The starting design was a 117-residue nanobody directed at IscU, the scaffold protein on which iron–sulfur clusters are assembled. All structures and binding effects described here were computed, and none was measured.

Target sequence: MDSGIEIEKTMSDLNDLYHQLIIDHGRNPRHFGRLEMPTHTHEGYNPLCGDRLTVFFQEKNGVITDARFEGSGCAISMASASLMMEALKGKSIQAAEILFSQFHDLVTGTKRETAQLGKLAVLAGVAEYPARVKCATLCWHTALAALHHNTTTLVKTE

Starting nanobody: QVQLQESGGGLVEAGGSLRLSCLGSGLTSSIASMGWFRQAPGKEREFVASIILSSGFTNYADSVKGRFTISRDNAKNTVYLQMSSLKPEDTAVYYCAGTTKSGDRVWGQGTQVTVSS

Computed backbone of the complex, before any changes:
């Protein structure tokens, strides 16, 4: 009898932990701010909810050595950007592309595998809310545009 | 292997305008971004503005937004800082800076800008 209550509480505690990580990164984003003389930068904008951010990267010899962002948006977009910057620092540009492909599969529901995603896996629940996929991926599209030496075109998610 | 040379500094009255130039020489194709920093007497060097050479994307310190404009002429390997509505607190040595595609920072020698009241 008590086992059913403990199982329910354990599932609730796990959901609370994932929710707390999203809230924490949304309220206290890591890597927030500008790089003054970045090697790559780009702006991104989600016209549906008004999320707007700018990403800044320092690259040295094909490796992302520093990563920052600033902007505003919903909790999902801010948490995704914060977690993305933690994940990309120290990675090669090629590894960043692979990581985005894996993350995109997770949040669109294409694949459920999380083995390579680390903390990014907390955003798996986004797959159940298609309107939130754009919030979660805006920073990633913006980052790849910056890292691929993109033009001056504003990155938008429809 | 990249050298930066500033020009255009001088004395200007408050409210006036001045345009700084930064000429890059040597392996200039290796430069990802260029920009300006300044150092006033008794203060630390502070960021002013930067531009990504390939895209034209610009970044400004809050203290100069709306008054200063950074621009580039890639054919001439030159970056400009158009300064308008100058104030005495803009008095400083202005340094051109570049960041290479490999992440190294390069500095010019500096040019004095003095804004009289």
């Amino acid at each position: 009898m008590d086992s059913g209550i403990e199982i329910e509480k354990t599932m609730s505690d796990l959901n609370d932990l994932y929710h707390q990580l999203i809230i924490d990164h949304g309220r206290n984003p890591r890597h927030f701010g500008r790089l003054e003389m970045p090697t790559h930068t780009h702006e991104g904008y989600n016209p549906l909810c008004g999320d707007r951010l700018t990403v800044f990267f320092q690259e040295k010899n094909g490796v992302i050595t520093d990563a920052r962002f600033e902007g505003s948006g919903c909790a999902i977009s801010m948490a995704s950007a914060s977690l993305m910057m933690e994940a990309l620092k120290g990675k090669s540009i090629q590894a960043a592309e692979i990581l985005f492909s894996q993350f995109h599969d997770l949040v669109t529901g294409t694949k459920r595998e999380t083995a390579q995603l680390g903390k990014l896996a907390v955003l798996a629940g986004v797959a159940e809310y298609p309107a939130r996929v754009k919030c979660a991926t805006l920073c990633w599209h913006t980052a790849l545009a910056a890292l691929h030496h993109n033009t001056t075109t504003l990155v938008k998610t429809e | 292997q990249v050298q930066l040379q500033e020009s255009g500094g001088g004395l200007v009255e408050a409210g006036g305008s001045l345009r700084l130039s930064c000429l890059g020489s040597g392996l200039t194709s290796s430069i990802a971004s260029m920009g300006w920093f300044r150092q006033a007497p008794g203060k630390e060097r502070e960021f002013v503005a930067s531009i990504i050479l390939s895209s034209g994307f610009t970044n400004y310190a809050d203290s100069v937004k709306g008054r200063f404009t950074i621009s580039r002429d890639n054919a001439k390997n030159t970056v400009y800082l158009q300064m308008s509505s100058l104030k005495p607190e803009d008095t400083a040595v202005y340094y051109c800076a570049g960041t290479t595609k490999s992440g190294d920072r390069v500095w010019g020698q500096g040019t004095q800008v003095t804004v009289s009241s």

With residues numbered sequentially along each chain, the nanobody sat against the target's loop from Arg34 to Pro38 and the neighboring strands. Binder residues Ser50, Thr99 and Ser33 hydrogen-bonded to the backbone of target Glu36, Met37 and Pro38, respectively, while framework Phe37 and Phe47 packed against the same loop. In CDR2, Ile52 and Phe57 lay on target Thr41, and Asn59 hydrogen-bonded to target Arg34. In CDR3, Gly103 made a backbone hydrogen bond with target Glu59. Each step changed the parent, meaning the best design up to that point.

## Step 1: T100K

When T100K was modeled, the complex with the target was destabilized. Thr100, in the binder's CDR3, had only grazed target Thr39, and the lysine variant could not be placed with confidence. So light a contact does not explain the loss; threonine may have helped to shape CDR3.

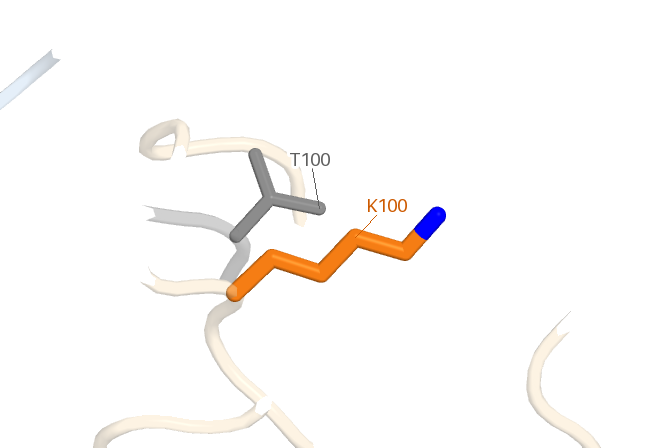
Close-up of T100K, with the old side chain gray and the new one orange; target residues, blue in these close-ups, are too distant to be drawn here. Only one of the repeated predictions is pictured each time, with dashes for its possible hydrogen bonds; the discussion ignores those that don't recur across predictions.

## Step 2: S33V

S33V gave a much worse predicted binder. Ser33 in CDR1 had hydrogen-bonded to the backbone of target Pro38, and with valine no reliable binding arrangement emerged. Valine lacks a hydroxyl and adds a branch, so it probably both forfeited the bond and crowded the site.

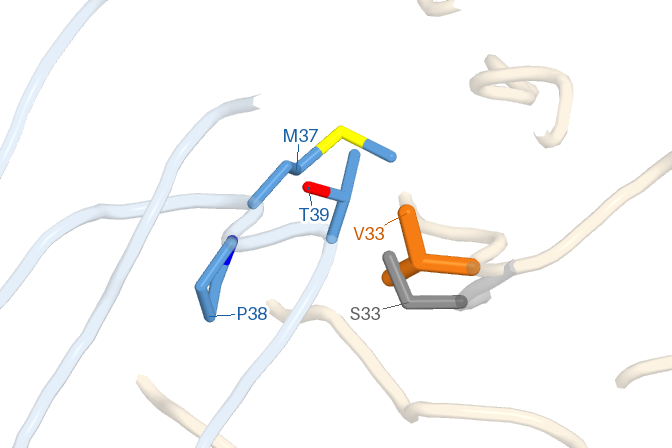
Close-up of S33V with target Met37, Pro38 and Thr39.

## Step 3: G35Q

The G35Q variant was predicted to lose much of its affinity for the target. The binder's Gly35, in CDR1, had just brushed target Met37, and the variant's placement was uncertain. Glycine's lack of a side chain may have left room that the methionine needed.

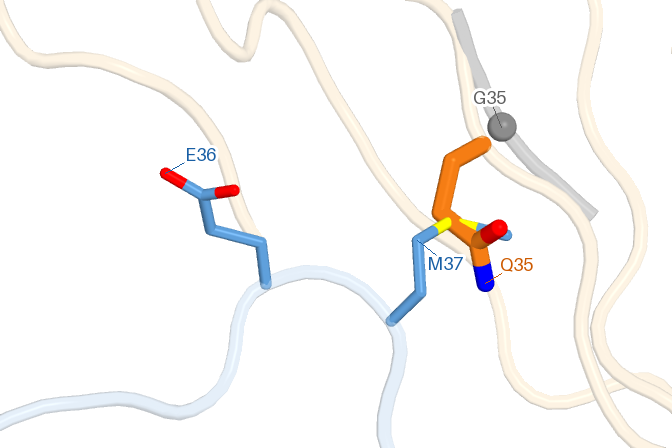
G35Q laid onto the parent's pose, with target Glu36 and Met37.

## Step 4: G103D

Our model suggested that G103D enhanced recognition of the target. The backbone bond from Gly103 to target Glu59 disappeared, and Asp103 only skimmed target Lys60, but binder Lys101 gained a backbone-to-backbone hydrogen bond with target Asn61. The benefit may have come from a resettling of CDR3, perhaps helped by a negative charge near Lys60. This variant became the parent.

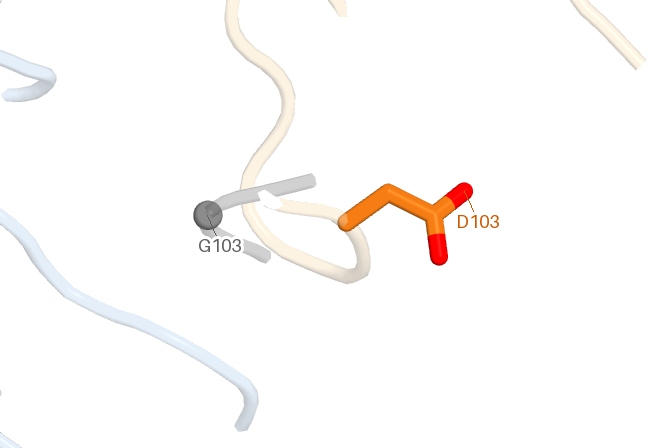
G103D, with the old binder laid onto the new pose and no target residue near enough to be drawn.

## Step 5: D104I

The CDR3 mutation D104I greatly weakened predicted binding. Asp104 had formed a salt bridge with target Lys60, and the isoleucine variant found no dependable position on the target. A hydrocarbon side chain cannot pair with lysine's positive charge, which suggests that this bridge helped to anchor CDR3.

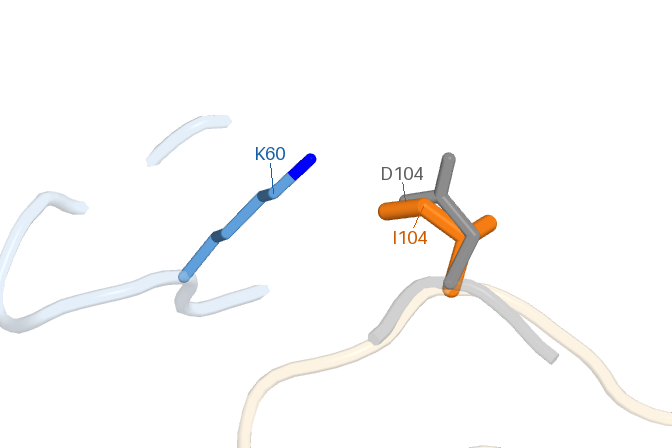
Close-up of D104I with target Lys60.

## Step 6: F57Y

When F57Y was modeled, the complex became less stable. In the parent, Phe57 of CDR2 rested on target Arg34, Thr41 and Phe56, whereas Tyr57 kept only the contact with Thr41. The added hydroxyl found no hydrogen-bond partner on the target and may have displaced the ring from its seat.

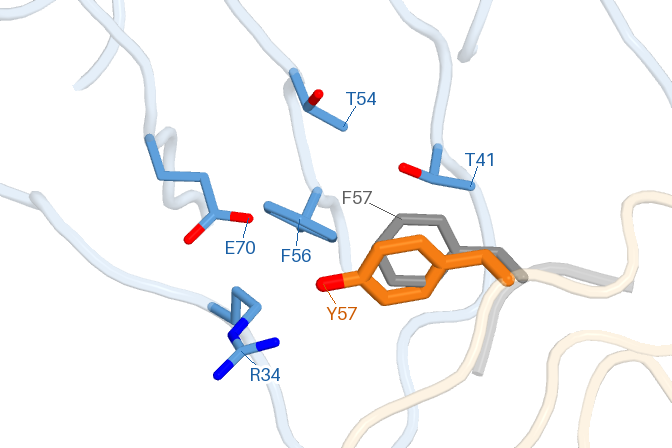
Close-up of F57Y with target Arg34, Thr41, Thr54, Phe56 and Glu70.

## Step 7: I52H

I52H yielded a better binder in the prediction. Like isoleucine, His52 in CDR2 packed against target Pro38 and Thr41, but it also hydrogen-bonded to the backbone of Thr39. The nanobody shifted: Ser33 met target Met37, Asp103 packed on target Thr39 and hydrogen-bonded to Gln58, and Lys101 lost its bond to target Asn61. Histidine probably suited this site by combining a flat packing surface with polar nitrogens, although the shift may also have contributed. The new parent carried I52H and G103D.

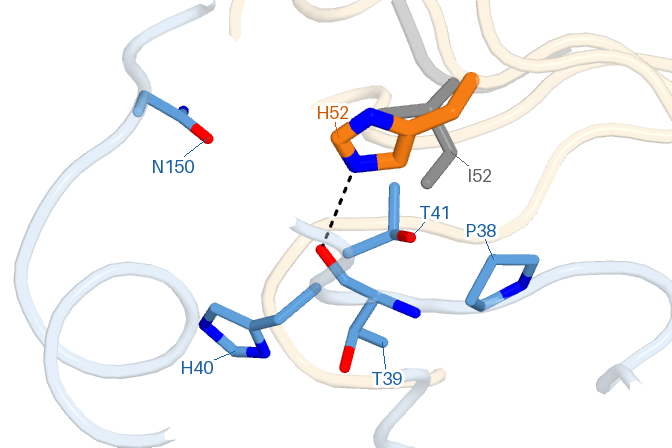
Close-up of I52H with target Pro38, Thr39, His40, Thr41 and Asn150.

## Step 8: G35E

The G35E variant was expected to lose affinity sharply. Where the binder's glycine had lightly touched target Met37, glutamate left the complex without a trustworthy model. Since neutral glutamine had fared similarly, bulk was a likelier cause than charge.

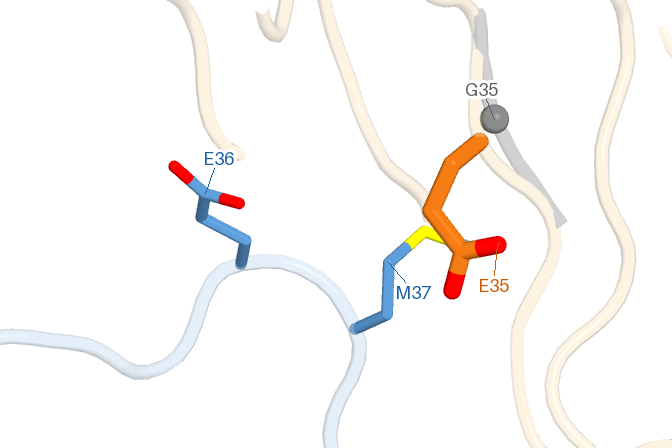
G35E laid onto the parent's pose, with target Glu36 and Met37.

## Step 9: H52F

Our model suggested that H52F hindered recognition of the target. The binder's Phe52 spread across target Pro38, Thr39, His40 and Thr41, but could not reproduce histidine's hydrogen bond to the Thr39 backbone. Both isoleucine and phenylalanine thus fell behind histidine, implying that the polar bond was worth more than broader packing.

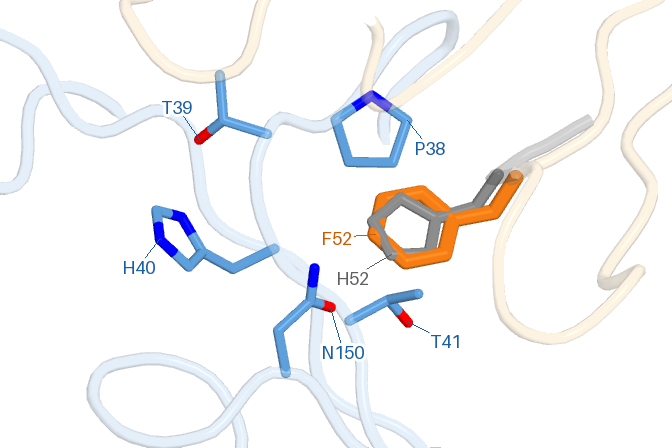
Close-up of H52F with target Pro38, Thr39, His40, Thr41 and Asn150.

## Step 10: T58Y

The CDR2 mutation T58Y left predicted binding about as it was. Threonine and tyrosine both hydrogen-bonded to target Arg34 through the binder's backbone, which plausibly explains why the side chain mattered little. The mutation was not carried forward.

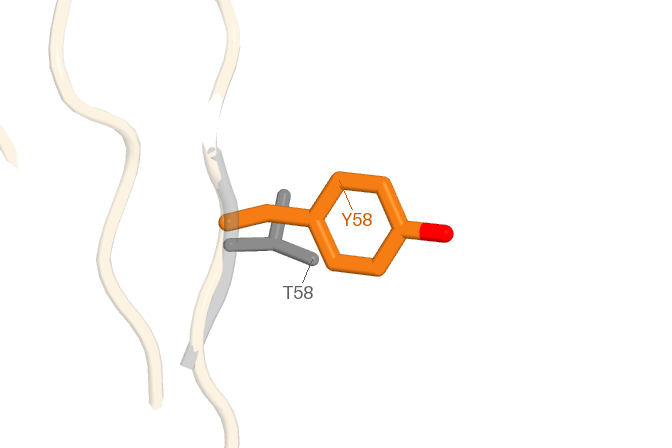
Close-up of T58Y, with no target residue near enough to be drawn.

## Step 11: N59W

When N59W was modeled, the complex was severely destabilized. Asn59 in CDR2 had lain against target Arg34 and hydrogen-bonded to the backbone of Leu35. With tryptophan, the nanobody could not be confidently positioned. The large indole was probably unable to fit the space or mimic the amide's bonding.

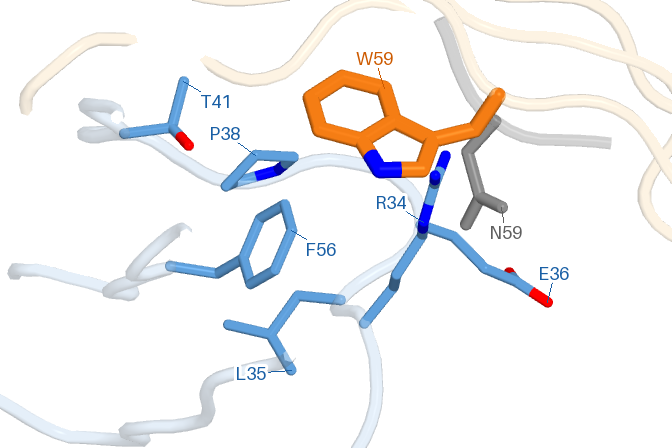
Close-up of N59W with target Arg34, Leu35, Glu36, Pro38, Thr41 and Phe56.

## Step 12: S33Y

S33Y produced a far poorer predicted binder. The binder's Ser33 had been touching target Met37 as well as bonding to the Pro38 backbone, and no convincing complex formed with tyrosine. Tyrosine has a hydroxyl, but holds it much farther out. Taken with valine, this suggested that the site needed a side chain both small and polar.

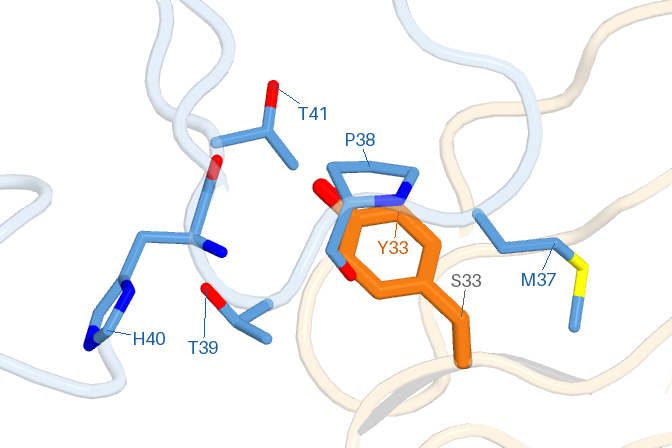
S33Y laid onto the parent's pose, with target Met37, Pro38, Thr39, His40 and Thr41.

## Step 13: S102E

The S102E variant was predicted to keep roughly the parent's affinity. Ser102 in CDR3 had glancing contact with target Glu59 and Lys60, and glutamate extended this just as lightly to Asn61. Binder Phe57 lost its packing on target Arg34 without evident cost. Position 102 appeared peripheral, and the parent was retained.

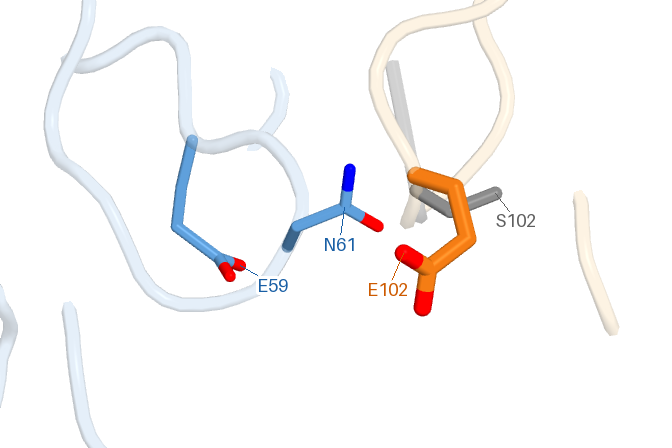
Close-up of S102E with target Glu59 and Asn61.

## Step 14: D103E

Our model suggested that D103E improved recognition of the target. Asp103 in CDR3 had packed against target Thr39, Gln58 and Lys60 and hydrogen-bonded to Gln58, yet Glu103 made no lasting contact. Instead, binder Lys101 settled on target Glu59 and regained its backbone bond with Asn61, while Ala97 took up packing on target Met37 as Thr99 gave it up. The gain was probably indirect: as in step 4, a change at 103 brought Lys101 onto the target. This variant, with His52 and Glu103, became the parent.

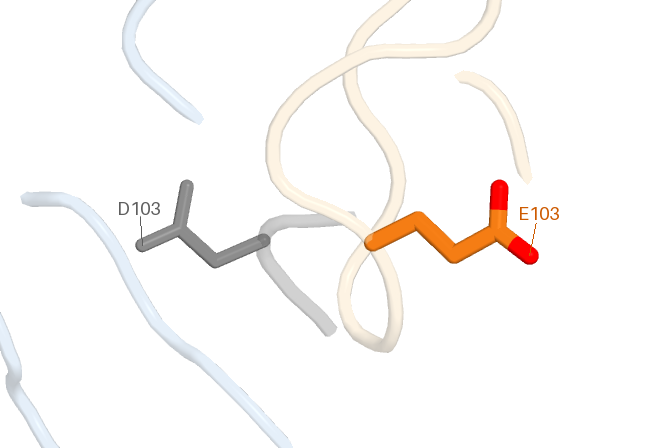
D103E, with the old binder laid onto the new pose and no target residue near enough to be drawn.

## Step 15: N59L

The CDR2 mutation N59L weakened predicted binding. In this parent, Asn59 hydrogen-bonded to target Arg34. Leucine merely packed against Arg34 and Glu36, and binder Arg105 lost its salt bridge with that glutamate. Leucine is close to asparagine in size, so this result, alongside that for tryptophan, pointed to a need for the amide's polarity.

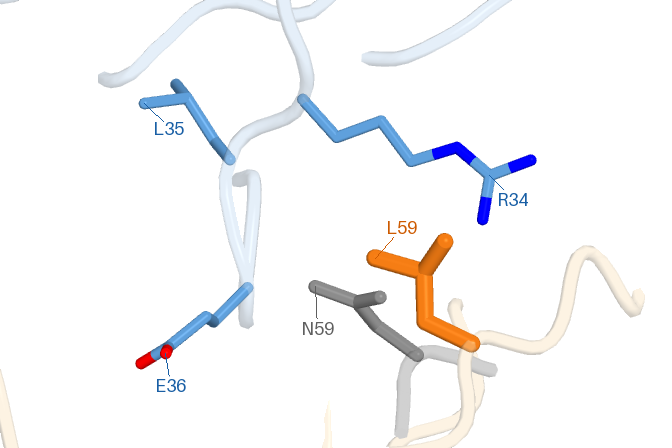
Close-up of N59L with target Arg34, Leu35 and Glu36.

## Step 16: T100L

When T100L was modeled, the complex lost a great deal of stability. The binder's Thr100 had skimmed target Thr39 and Glu59, and leucine grazed only Thr39. The nanobody moved, and although Glu103 gained a hydrogen bond to target Thr65, Lys101 let go of target Glu59 and Asn61, and Arg105 lost its bridge to target Glu36. With both lysine and leucine disfavored, threonine seemed to support the CDR3 shape on which these contacts relied.

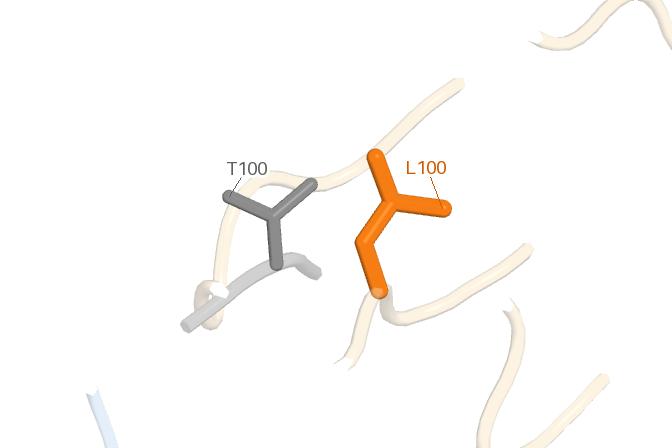
Close-up of T100L, with no target residue near enough to be drawn.

## Step 17: S50K

S50K gave a much weaker binder in the calculation. Ser50 in CDR2 had hydrogen-bonded to the backbone of target Glu36, and the lysine variant had no well-defined placement. Although lysine complements glutamate in charge, serine's partner was the main chain, and a long side chain probably could not fit so close to it.

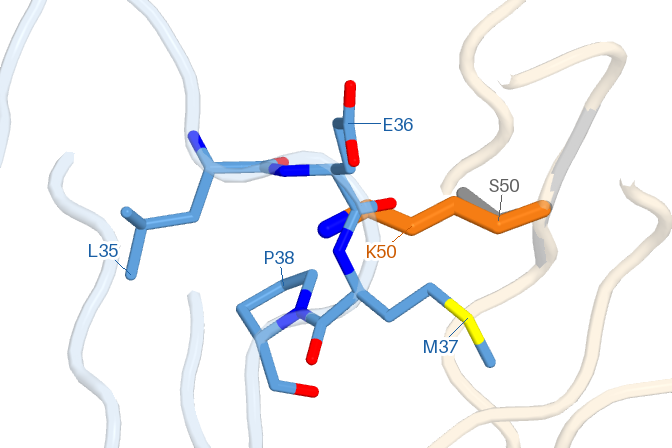
S50K laid onto the parent's pose, with target Leu35, Glu36, Met37 and Pro38.

## Step 18: S55P

The S55P variant was predicted to suffer a large loss of affinity. Ser55 in CDR2 had scarcely reached target Thr41, whereas proline packed against it, and binder His52 and Thr99 gained packing on target Pro38 and Met37, respectively. These added contacts do not explain the outcome. Proline's rigid ring and missing backbone NH may have strained the CDR2 turn.

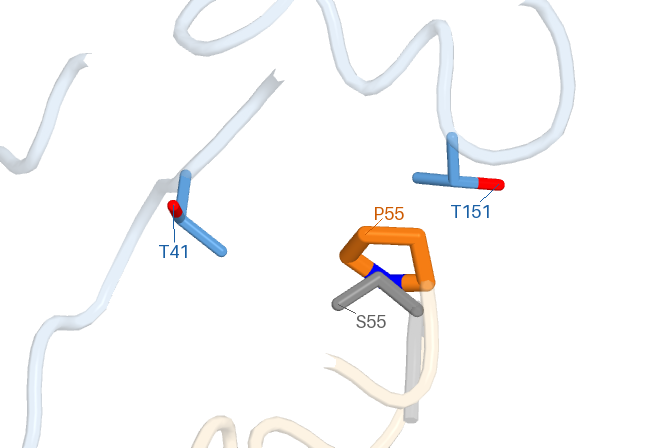
Close-up of S55P with target Thr41 and Thr151.

The best design overall was that of step 14. It differed from the start by I52H and G103E, the latter reached through aspartate, and was predicted to bind far better, with a confidently modeled interface.

Final nanobody: QVQLQESGGGLVEAGGSLRLSCLGSGLTSSIASMGWFRQAPGKEREFVASIHLSSGFTNYADSVKGRFTISRDNAKNTVYLQMSSLKPEDTAVYYCAGTTKSEDRVWGQGTQVTVSS

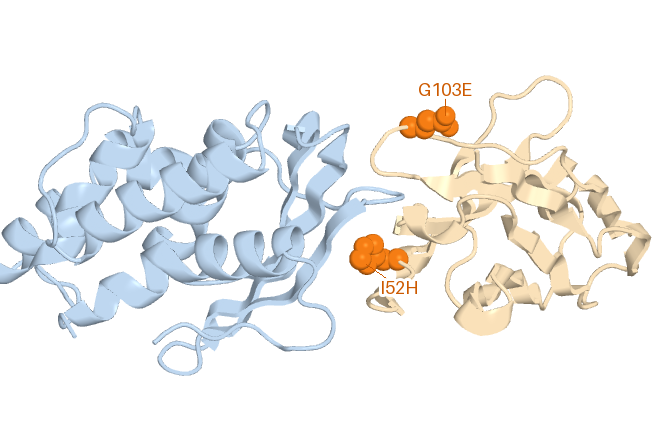
The whole final complex, with the target pale blue, the binder pale orange and the side chains that differ from the start shown as orange spheres.

The predictions favored a binder that hydrogen-bonded to the target's backbone from Glu36 to Thr39, using Ser50, Thr99, Ser33 and His52. Small hydroxyl side chains suited positions 33 and 50, and 52 preferred a ring capable of hydrogen bonding. Near target Arg34, the model favored a polar amide at 59 and an unsubstituted aromatic ring at 57. Around target Met37, it favored leaving space with Gly35, while binder Phe37, Ala97 and Arg105 supplied packing.

In CDR3, binder Asp104 paired with target Lys60, Arg105 with target Glu36, and Lys101 with target Glu59, while also bonding to the Asn61 backbone. Of these three binder positions, only 104 was varied. Thr100 and Glu103 were favored despite little direct contact, probably for their effect on the loop, whereas 58 and 102 tolerated the replacements tried.

The predictions argued against added bulk at 33, 35, 50 and 100, hydrophobic replacements at 52, 59 and 104, tyrosine at 57 and proline at 55. On this surface, well-placed polar groups were generally favored over extra packing.